An arginine projected from a helix of the target, a carboxyltransferase domain-containing protein, and offered a binder both a charged tip and a long nonpolar stem. Several leucines lay along the same helix, and neighboring loops completed the site.

Target sequence: MARNLGTLPLNGNTFPFSPTFTVVNVGSTAVRAIVSGADKMAVRKRVRALAQVLSTYDVPGLIRVVPTHDSLLVEFDPSLIEAPTLKRLVRLGDALASGP

Starting nanobody sequence: QVQLVETGGGLVQPGGSLRLSCTASGFISDDDLSNWVRQAPGKGLEWLSSILSIVNFATYADSVKGRFTISRDNAKNTLYLQMNSLQPDDTAVYFCARIDLPDEETMRLYWGQGTQVTVSS

The two are predicted to dock like this:
């Protein structure tokens, strides 16, 4: 299921990030993207779409992408990429995978 | 704060080529998600292409794959769309759009004013 952004907003307008998606640190070498929602099929589809997008990223330090039914573990080398940067790239990947 | 300006539109014959540019002024991030979107007369918005250059990732809608190429020059704060093999149904206003994530809870969207592309003999 693609994220519905509606009509194009006014320039510079901000939107709250989806409450059904969070990215948290897992130790010092991984982050986890967590998708919640009542529709288990939509949750799984969103996780798979994000995993597919992230697997095509060409960025130093991205080691592995490991999906589950409602989350995605992303392992990284902290000497090559910072966790806040990776979290941002994961959130942008979700926006890309969900489409306009 | 941030302004996006598209240039390079115009009238071109079928089979021709154009290169669109989108230059940002104000603060921008090298890791934002940059996009091209078009709106044909009387139709809704159609997403065409996205690039996230920091991870060397670009993707295209099927309707333009193989004919259009998105690229970004970070030194010039400029996004490009090279359009080849243009046909009359490519006639539209073309917009660039940038998605920025100012914090963990917020998405911010910027749009340009658009540039007209007309493909006609």
């Amino acid at each position: 299921m693609a994220r519905n952004l509606g009509t194009l907003p006014l320039n510079g307008n901000t939107f709250p990030f989806s409450p059904t998606f969070t990215v948290v640190n897992v130790g010092s070498t991984a982050v986890r993207a967590i998708v919640s929602g009542a529709d288990k099929m939509a949750v799984r589809k969103r996780v798979r779409a994000l995993a597919q997008v992230l697997s095509t990223y060409d960025v130093p330090g991205l080691i592995r992408v490991v999906p589950t039914h409602d989350s995605l573990l992303v392992e990284f080398d902290p000497s090559l990429i910072e966790a806040p940067t990776l979290k941002r790239l994961v959130r942008l990947g979700d926006a890309l995978a969900s489409g306009p | 704060q941030v302004q996006l300006v598209e240039t390079g539109g115009g009238l071109v014959q079928p089979g021709g080529s154009l290169r669109l540019s989108c230059t940002a002024s104000g603060f921008i991030s090298d890791d934002d998600l940059s996009n091209w979107v078009r709106q044909a007369p009387g139709k809704g918005l159609e997403w065409l292409s996205s690039i996230l250059s920091i991870v060397n990732f670009a993707t295209y809608a099927d309707s333009v794959k193989g004919r259009f190429t998105i690229s970004r020059d970070n030194a010039k704060n400029t996004l490009y769309l090279q359009m080849n093999s243009l046909q009359p149904d490519d006639t539209a206003v073309y917009f660039c759009a940038r998605i920025d994530l100012p914090d963990e809870e917020t998405m911010r969207l910027y749009w340009g004013q658009g540039t007209q592309v007309t493909v006609s003999s």

Every structure and binding effect described here was computed rather than measured. Residues were numbered sequentially along each chain, without an antibody scheme.

At the start, that arginine, target R88, formed salt bridges with binder D31 in CDR1 and D100 in CDR3, two of the nanobody's three recognition loops. CDR2 lay against target residues T56 to V59 and the helix leucines, while the far end of CDR3 paired its backbone with the target loop between G12 and F17. Each round mutated the best design so far, and only improvements were carried forward.

In round 1, the binder carrying T106->S was predicted to bind the target about as readily as before. In CDR3, threonine had rested against target T14, whereas serine gave up that contact and made a backbone hydrogen bond to target R91. The exchange appeared roughly even, and T106 stayed.

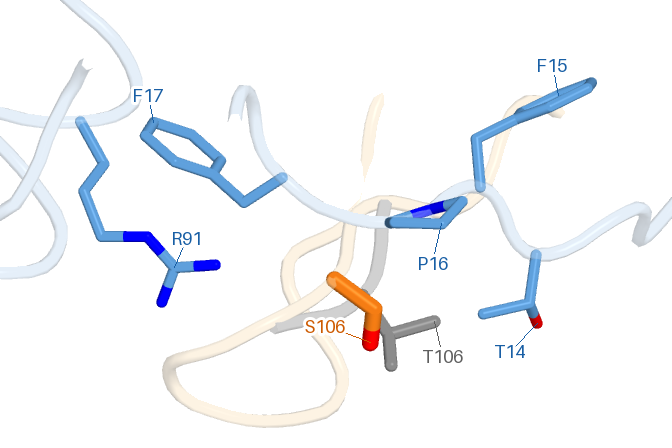
T106->S, with the old side chain in gray, the new one in orange, and target T14, F15, P16, F17 and R91 in blue. Here and below, any dashes link polar atoms that lie close in one sampled model; only those that persist from model to model count as bonds in the text.

In round 2, E104->D was computed to be neutral for binding. This CDR3 glutamate had made a backbone hydrogen bond to target R91. The shorter aspartate kept the negative charge, leaned on that arginine and formed a salt bridge with it, but brought no net benefit, so E104 remained.

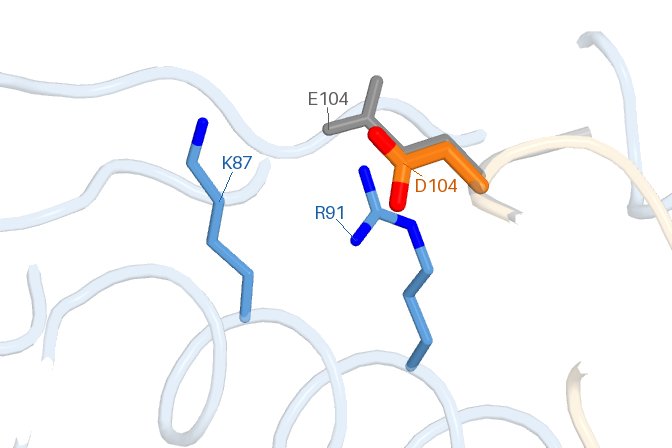
E104->D beside target K87 and R91.

With R108->Y in round 3, the modelled binder gripped the target about the same. The CDR3 arginine had lain against target G12 and T14, while tyrosine found no lasting partner, and neighboring backbone bonds to target G12 and F17 lapsed. The contacts did not explain why these losses cost so little. R108 was retained.

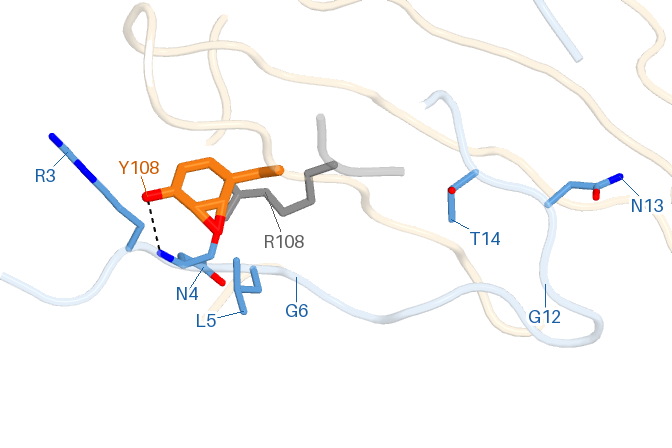
R108->Y near target residues including G12, N13 and T14.

Round 4 combined S50->F, T106->Q and Y110->R, and this form was predicted to perform worse than the best design so far. Binder S50 in CDR2 had grazed target L96, T106 had met target T14, and Y110 in CDR3 had covered target N11 and G12. The variant could not be placed reliably on the target, so no single mutation could be blamed. All three were dropped.

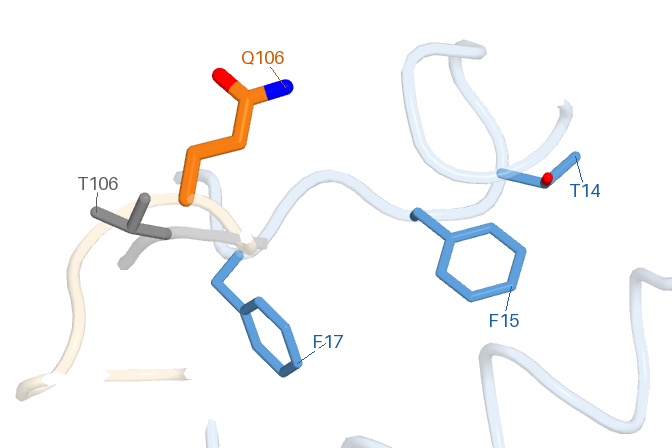
T106->Q with target T14, F15 and F17.

Following D31->Y in round 5, predicted affinity increased greatly. Aspartate had engaged only target R88, but tyrosine spread across T85, R88 and L89 of the target helix. The salt bridges from binder D31 and D100 both disappeared, while binder L33 reached target A95, P102 made a backbone bond to target R88, and E104 met target P84.

An aromatic ring can lie along an arginine and cover adjacent nonpolar surface, which was probably worth more here than charge pairs competing with water. This variant became the best design so far.

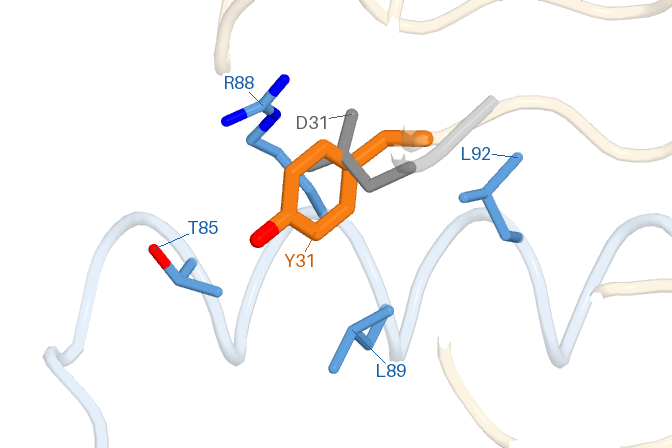
D31->Y among target T85, R88, L89 and L92.

The L109->W variant of round 6 was compared with this new design, and its computed binding was judged equivalent. Like leucine, tryptophan at this CDR3 position touched target P9 and F15 and kept a backbone bond to target G12. The larger ring found no additional partner and was not adopted.

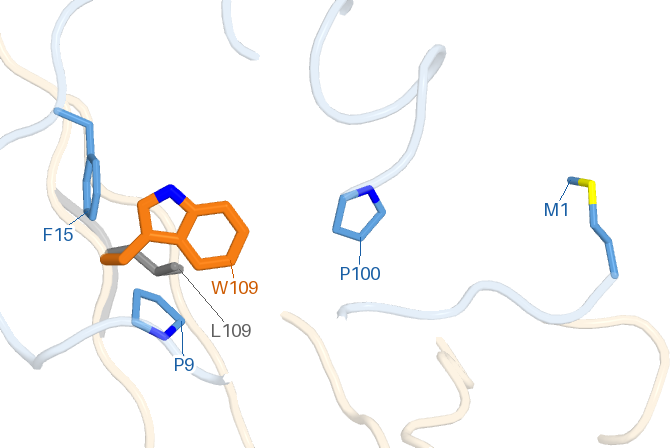
L109->W with target M1, P9, F15 and P100.

After L33->I in round 7, the binder was expected to bind less readily. The CDR1 side chain moved from target A95 and L96 to L92 and L96, and binder N56 lost its hydrogen bond to target D58. Isoleucine is as large as leucine but branches closer to the backbone, so shape probably mattered. L33 stayed.

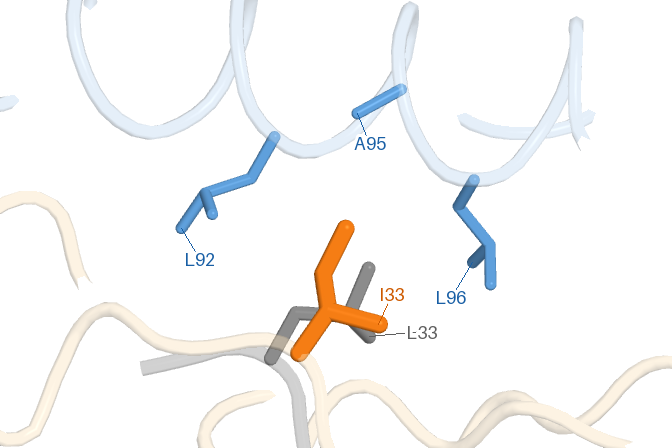
L33->I beside target L92, A95 and L96.

In round 8, Y31->W hindered predicted binding. Tryptophan covered the same target T85, R88 and L89 as tyrosine, but binder V55 and N56 lost their hydrogen bonds to target D58, even as CDR3 gained backbone bonds elsewhere. The bulkier ring may have been accommodated at the expense of CDR2, and tyrosine was kept.

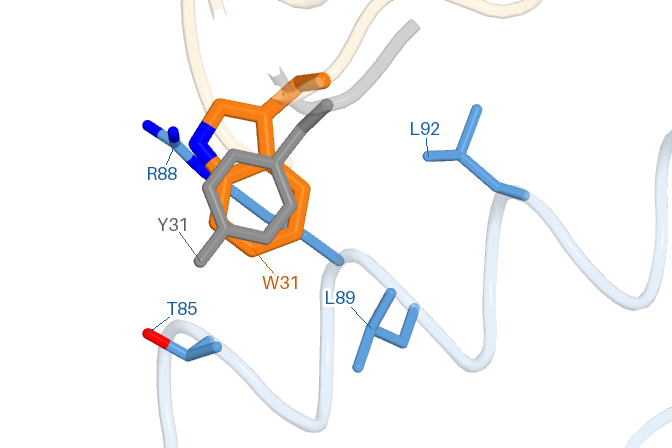
Y31->W against target T85, R88, L89 and L92.

With F57->V in round 9, the binder gripped the target better in the model. In CDR2, phenylalanine had contacted target T56 and L96. Valine kept both and added target Y57, while binder T59 reached target L96. A smaller hydrophobic side chain may have let the loop settle closer, and V57 joined Y31 in the best design so far.

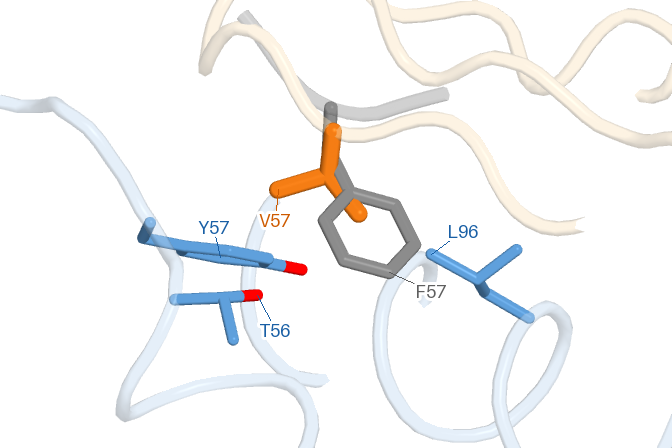
Binder F57->V with target T56, Y57 and L96.

The I54->F form of round 10 was predicted to perform worse than the best design so far. This CDR2 isoleucine had only brushed target D58 and L89, whereas phenylalanine pressed against L89. The firmer contact did not account for the decline, although the ring may have crowded a leucine already used by binder Y31 and V55. The mutation was discarded.

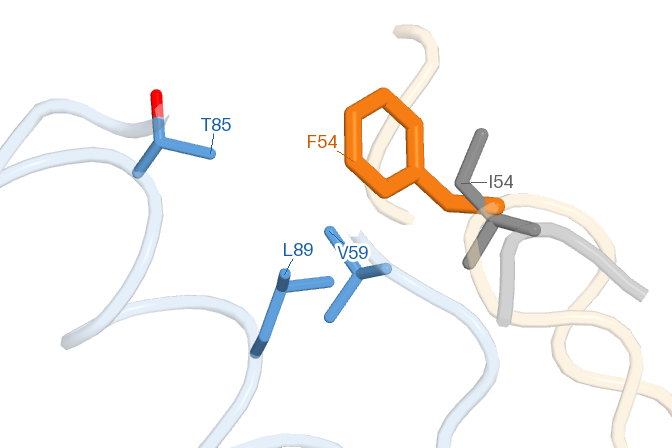
I54->F near target V59, T85 and L89.

Computed affinity decreased following E105->L in round 11. The CDR3 glutamate had made only glancing contact with target F17, and leucine made none that persisted. So small a change in contacts left the result unexplained, and E105 remained.

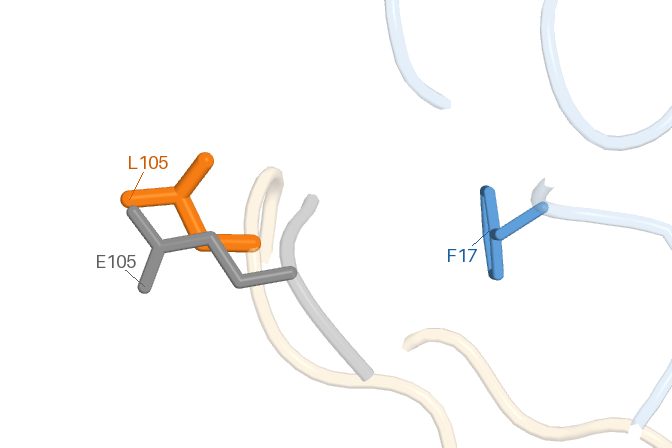
E105->L and target F17.

Round 12 tested the reversal Y31->D, whose predicted binding was judged far worse. Aspartate recovered its salt bridge to target R88 but let go of target T85 and L89, and the backbone bonds from binder V55 and P102 were lost. This mirrored round 5 and supported the inference that covering the helix mattered more than pairing charges here. Y31 stayed.

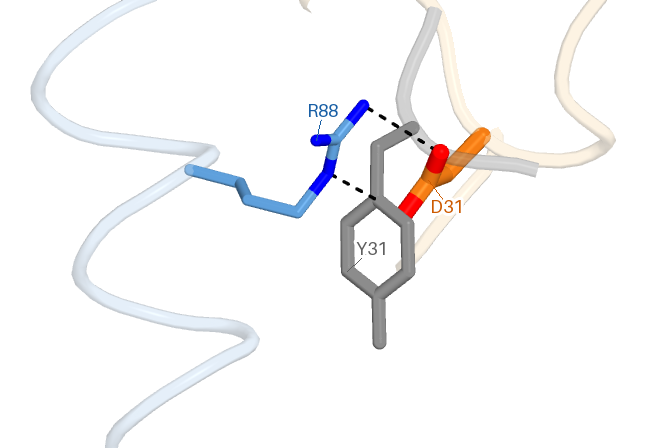
Y31->D beside target R88, with the old binder laid onto the new pose.

Given L52->I, E105->Y and L109->W in round 13, the binder was predicted to bind more readily. In CDR2, I52 kept target L92 and exchanged target Y57 for L96. Binder Y105, like the glutamate before it, only skimmed target F17. Binder W109 retained leucine's contacts with target P9 and G12, adding L8, F15 and a backbone bond to N13. Binder Q1 and Y110 also engaged target N11.

All three mutations entered the best design so far. Although the tryptophan gained the most contacts, it had been neutral alone in round 6, so the credit belonged to the combination.

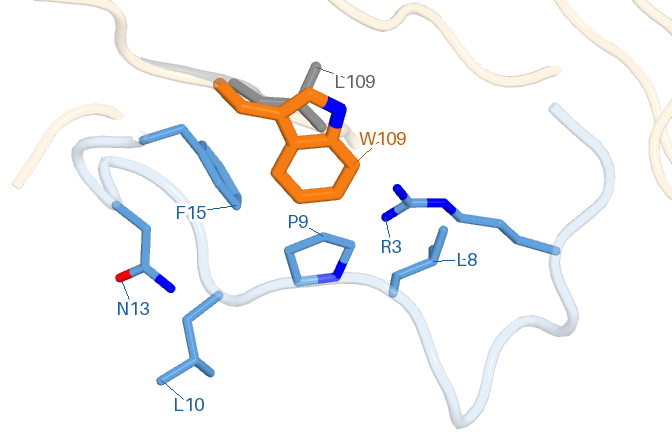
L109->W among target residues including L8, P9, N13 and F15.

Round 14 tried I54->F on this updated binder, where it severely hindered modelled binding. In place of isoleucine's light contacts, phenylalanine occupied target T85, R88 and L89. The binder shifted, and its Y31 lost target T85 and L89. The two rings apparently competed for one patch, in keeping with the crowding suspected in round 10, and I54 was retained.

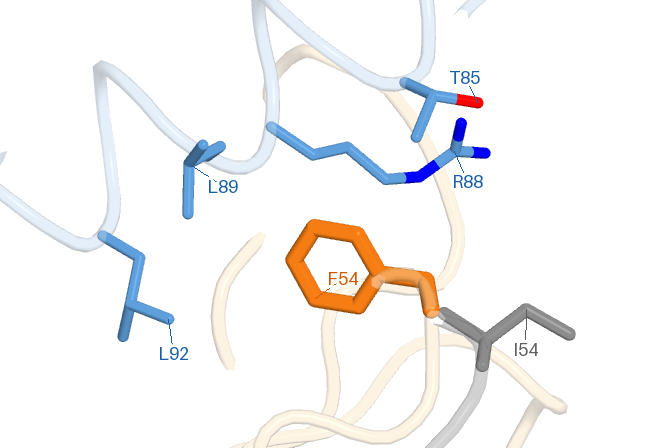
I54->F with target T85, R88, L89 and L92, the old binder superimposed on the new pose.

With L33->M, V57->T and M107->S in round 15, the predicted grip was far worse. Binder M33 traded target A95 for L92, and the more polar T57 moved from target T56 and Y57 to D58 and V59. In CDR3, S107 preserved the backbone bond to target F15 and the contact with F17 but lost methionine's packing against F15. The binder changed position, and its Y31 again left target T85 and L89. The three effects could not be separated, and none of the mutations was kept.

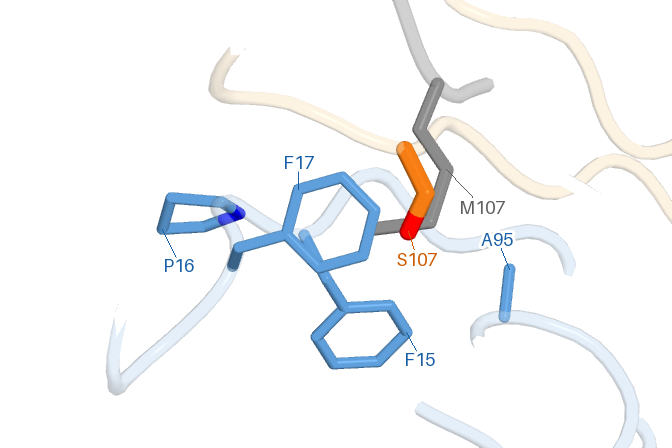
M107->S near target F15, P16, F17 and A95.

The form bearing S29->E, E104->Y and W109->E in round 16 was computed to perform far worse than the best design so far. CDR1 position 29 lost its faint contact with target R88. Binder Y104 abandoned target P84, R88 and a salt bridge with K87 in favor of P19, F21 and R91. Binder E109 paired with target R3 but no longer covered L8 and P9. The binder shifted, its new salt bridges evidently failing to offset the combined losses, and the set was rejected.

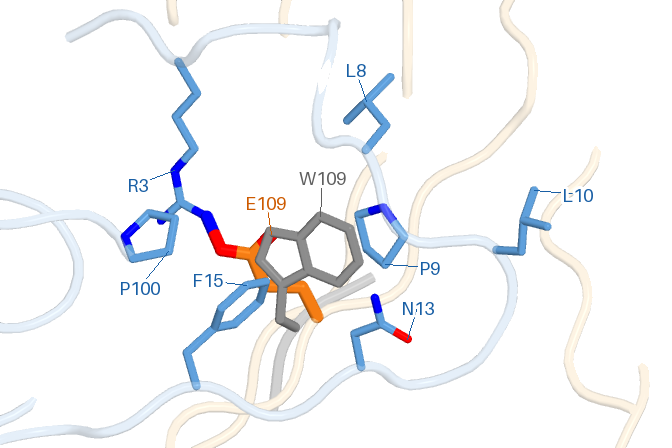
W109->E with target residues including R3, L8, P9 and F15.

Predicted affinity fell sharply following E104->R in round 17. Glutamate had rested on target P84 and R88 and paired with K87, whereas arginine merely grazed target F17 and R91. The binder moved, pulling its Y31 off target T85 and R88. This basic face of the helix probably repelled a positive charge, a reading consistent with the earlier tolerance of aspartate. E104 stayed.

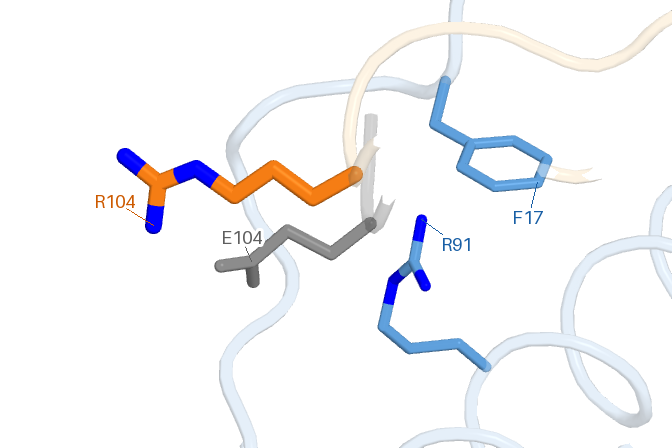
E104->R near target F17 and R91, with the old binder overlaid on the new pose.

The I99->V variant of round 18 was judged equivalent in computed binding. Both side chains at this CDR3 position lay just within reach of target L92, and valine also brushed target M1. Binder W109 and Y110 lost some contacts with the target loop at no evident cost, but without a gain I99 remained.

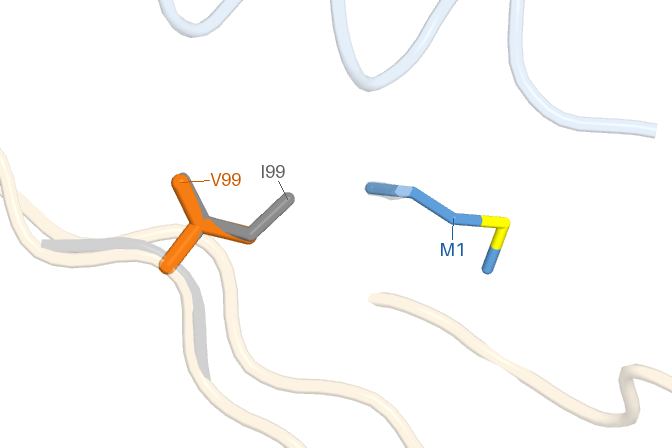
I99->V and target M1.

Carrying I28->T in round 19, the binder was predicted to bind far less readily. Neither residue at this CDR1 position held a stable contact with the target, yet binder Q1 lost its bond to target N11 and V55 its bond to target D58. Direct contacts could not explain so large a drop. Isoleucine may have supported the shape of CDR1 from within, and it was kept.

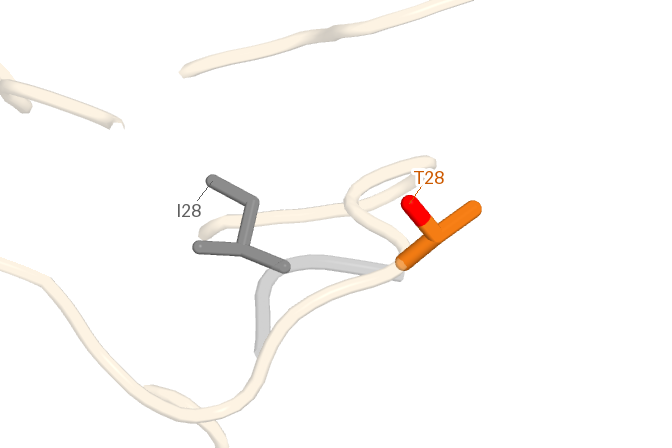
I28->T, with no target residue close enough to be drawn.

The best design overall was that of round 13, which carried D31->Y, L52->I, F57->V, E105->Y and L109->W. It was predicted to bind far better than the starting nanobody, and its interface was modelled with moderate confidence.

Final sequence: QVQLVETGGGLVQPGGSLRLSCTASGFISDYDLSNWVRQAPGKGLEWLSSIISIVNVATYADSVKGRFTISRDNAKNTLYLQMNSLQPDDTAVYFCARIDLPDEYTMRWYWGQGTQVTVSS

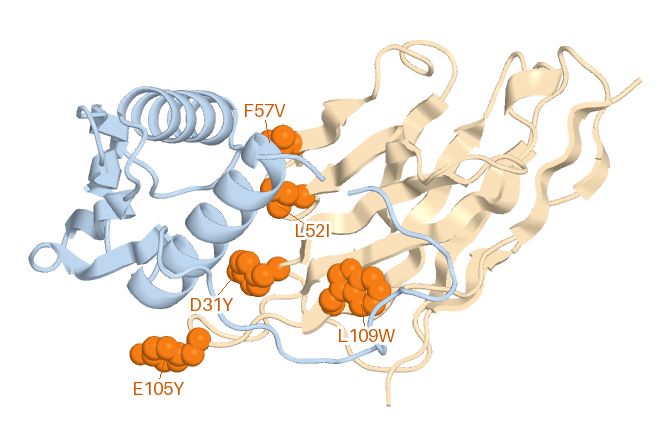
The whole final complex, with the target in pale blue, the binder in pale orange, and side chains that differ from the start as orange spheres.

Against this target, the predictions most clearly favored tyrosine at binder position 31, lying across target T85, R88 and L89, where tryptophan did worse and aspartate far worse. They also favored leucine at binder position 33 against target A95 and L96, a compact valine at 57 against target T56 and Y57, and an acidic side chain at 104 near target K87. Binder V55 and L101 supplied further hydrophobic contacts, though neither was varied. Along the target loop, binder M107 and W109 combined backbone hydrogen bonds with nonpolar packing, with W109 favored only in company with I52 and Y105.

The predictions disfavored phenylalanine at binder position 54, a positive charge at 104, leucine at 105, and threonine in place of the noncontacting I28. Overall, they favored closely fitted nonpolar coverage of the target helix over additional salt bridges, and most of the largest losses came when the binder's tyrosine was removed from that helix or partly dislodged.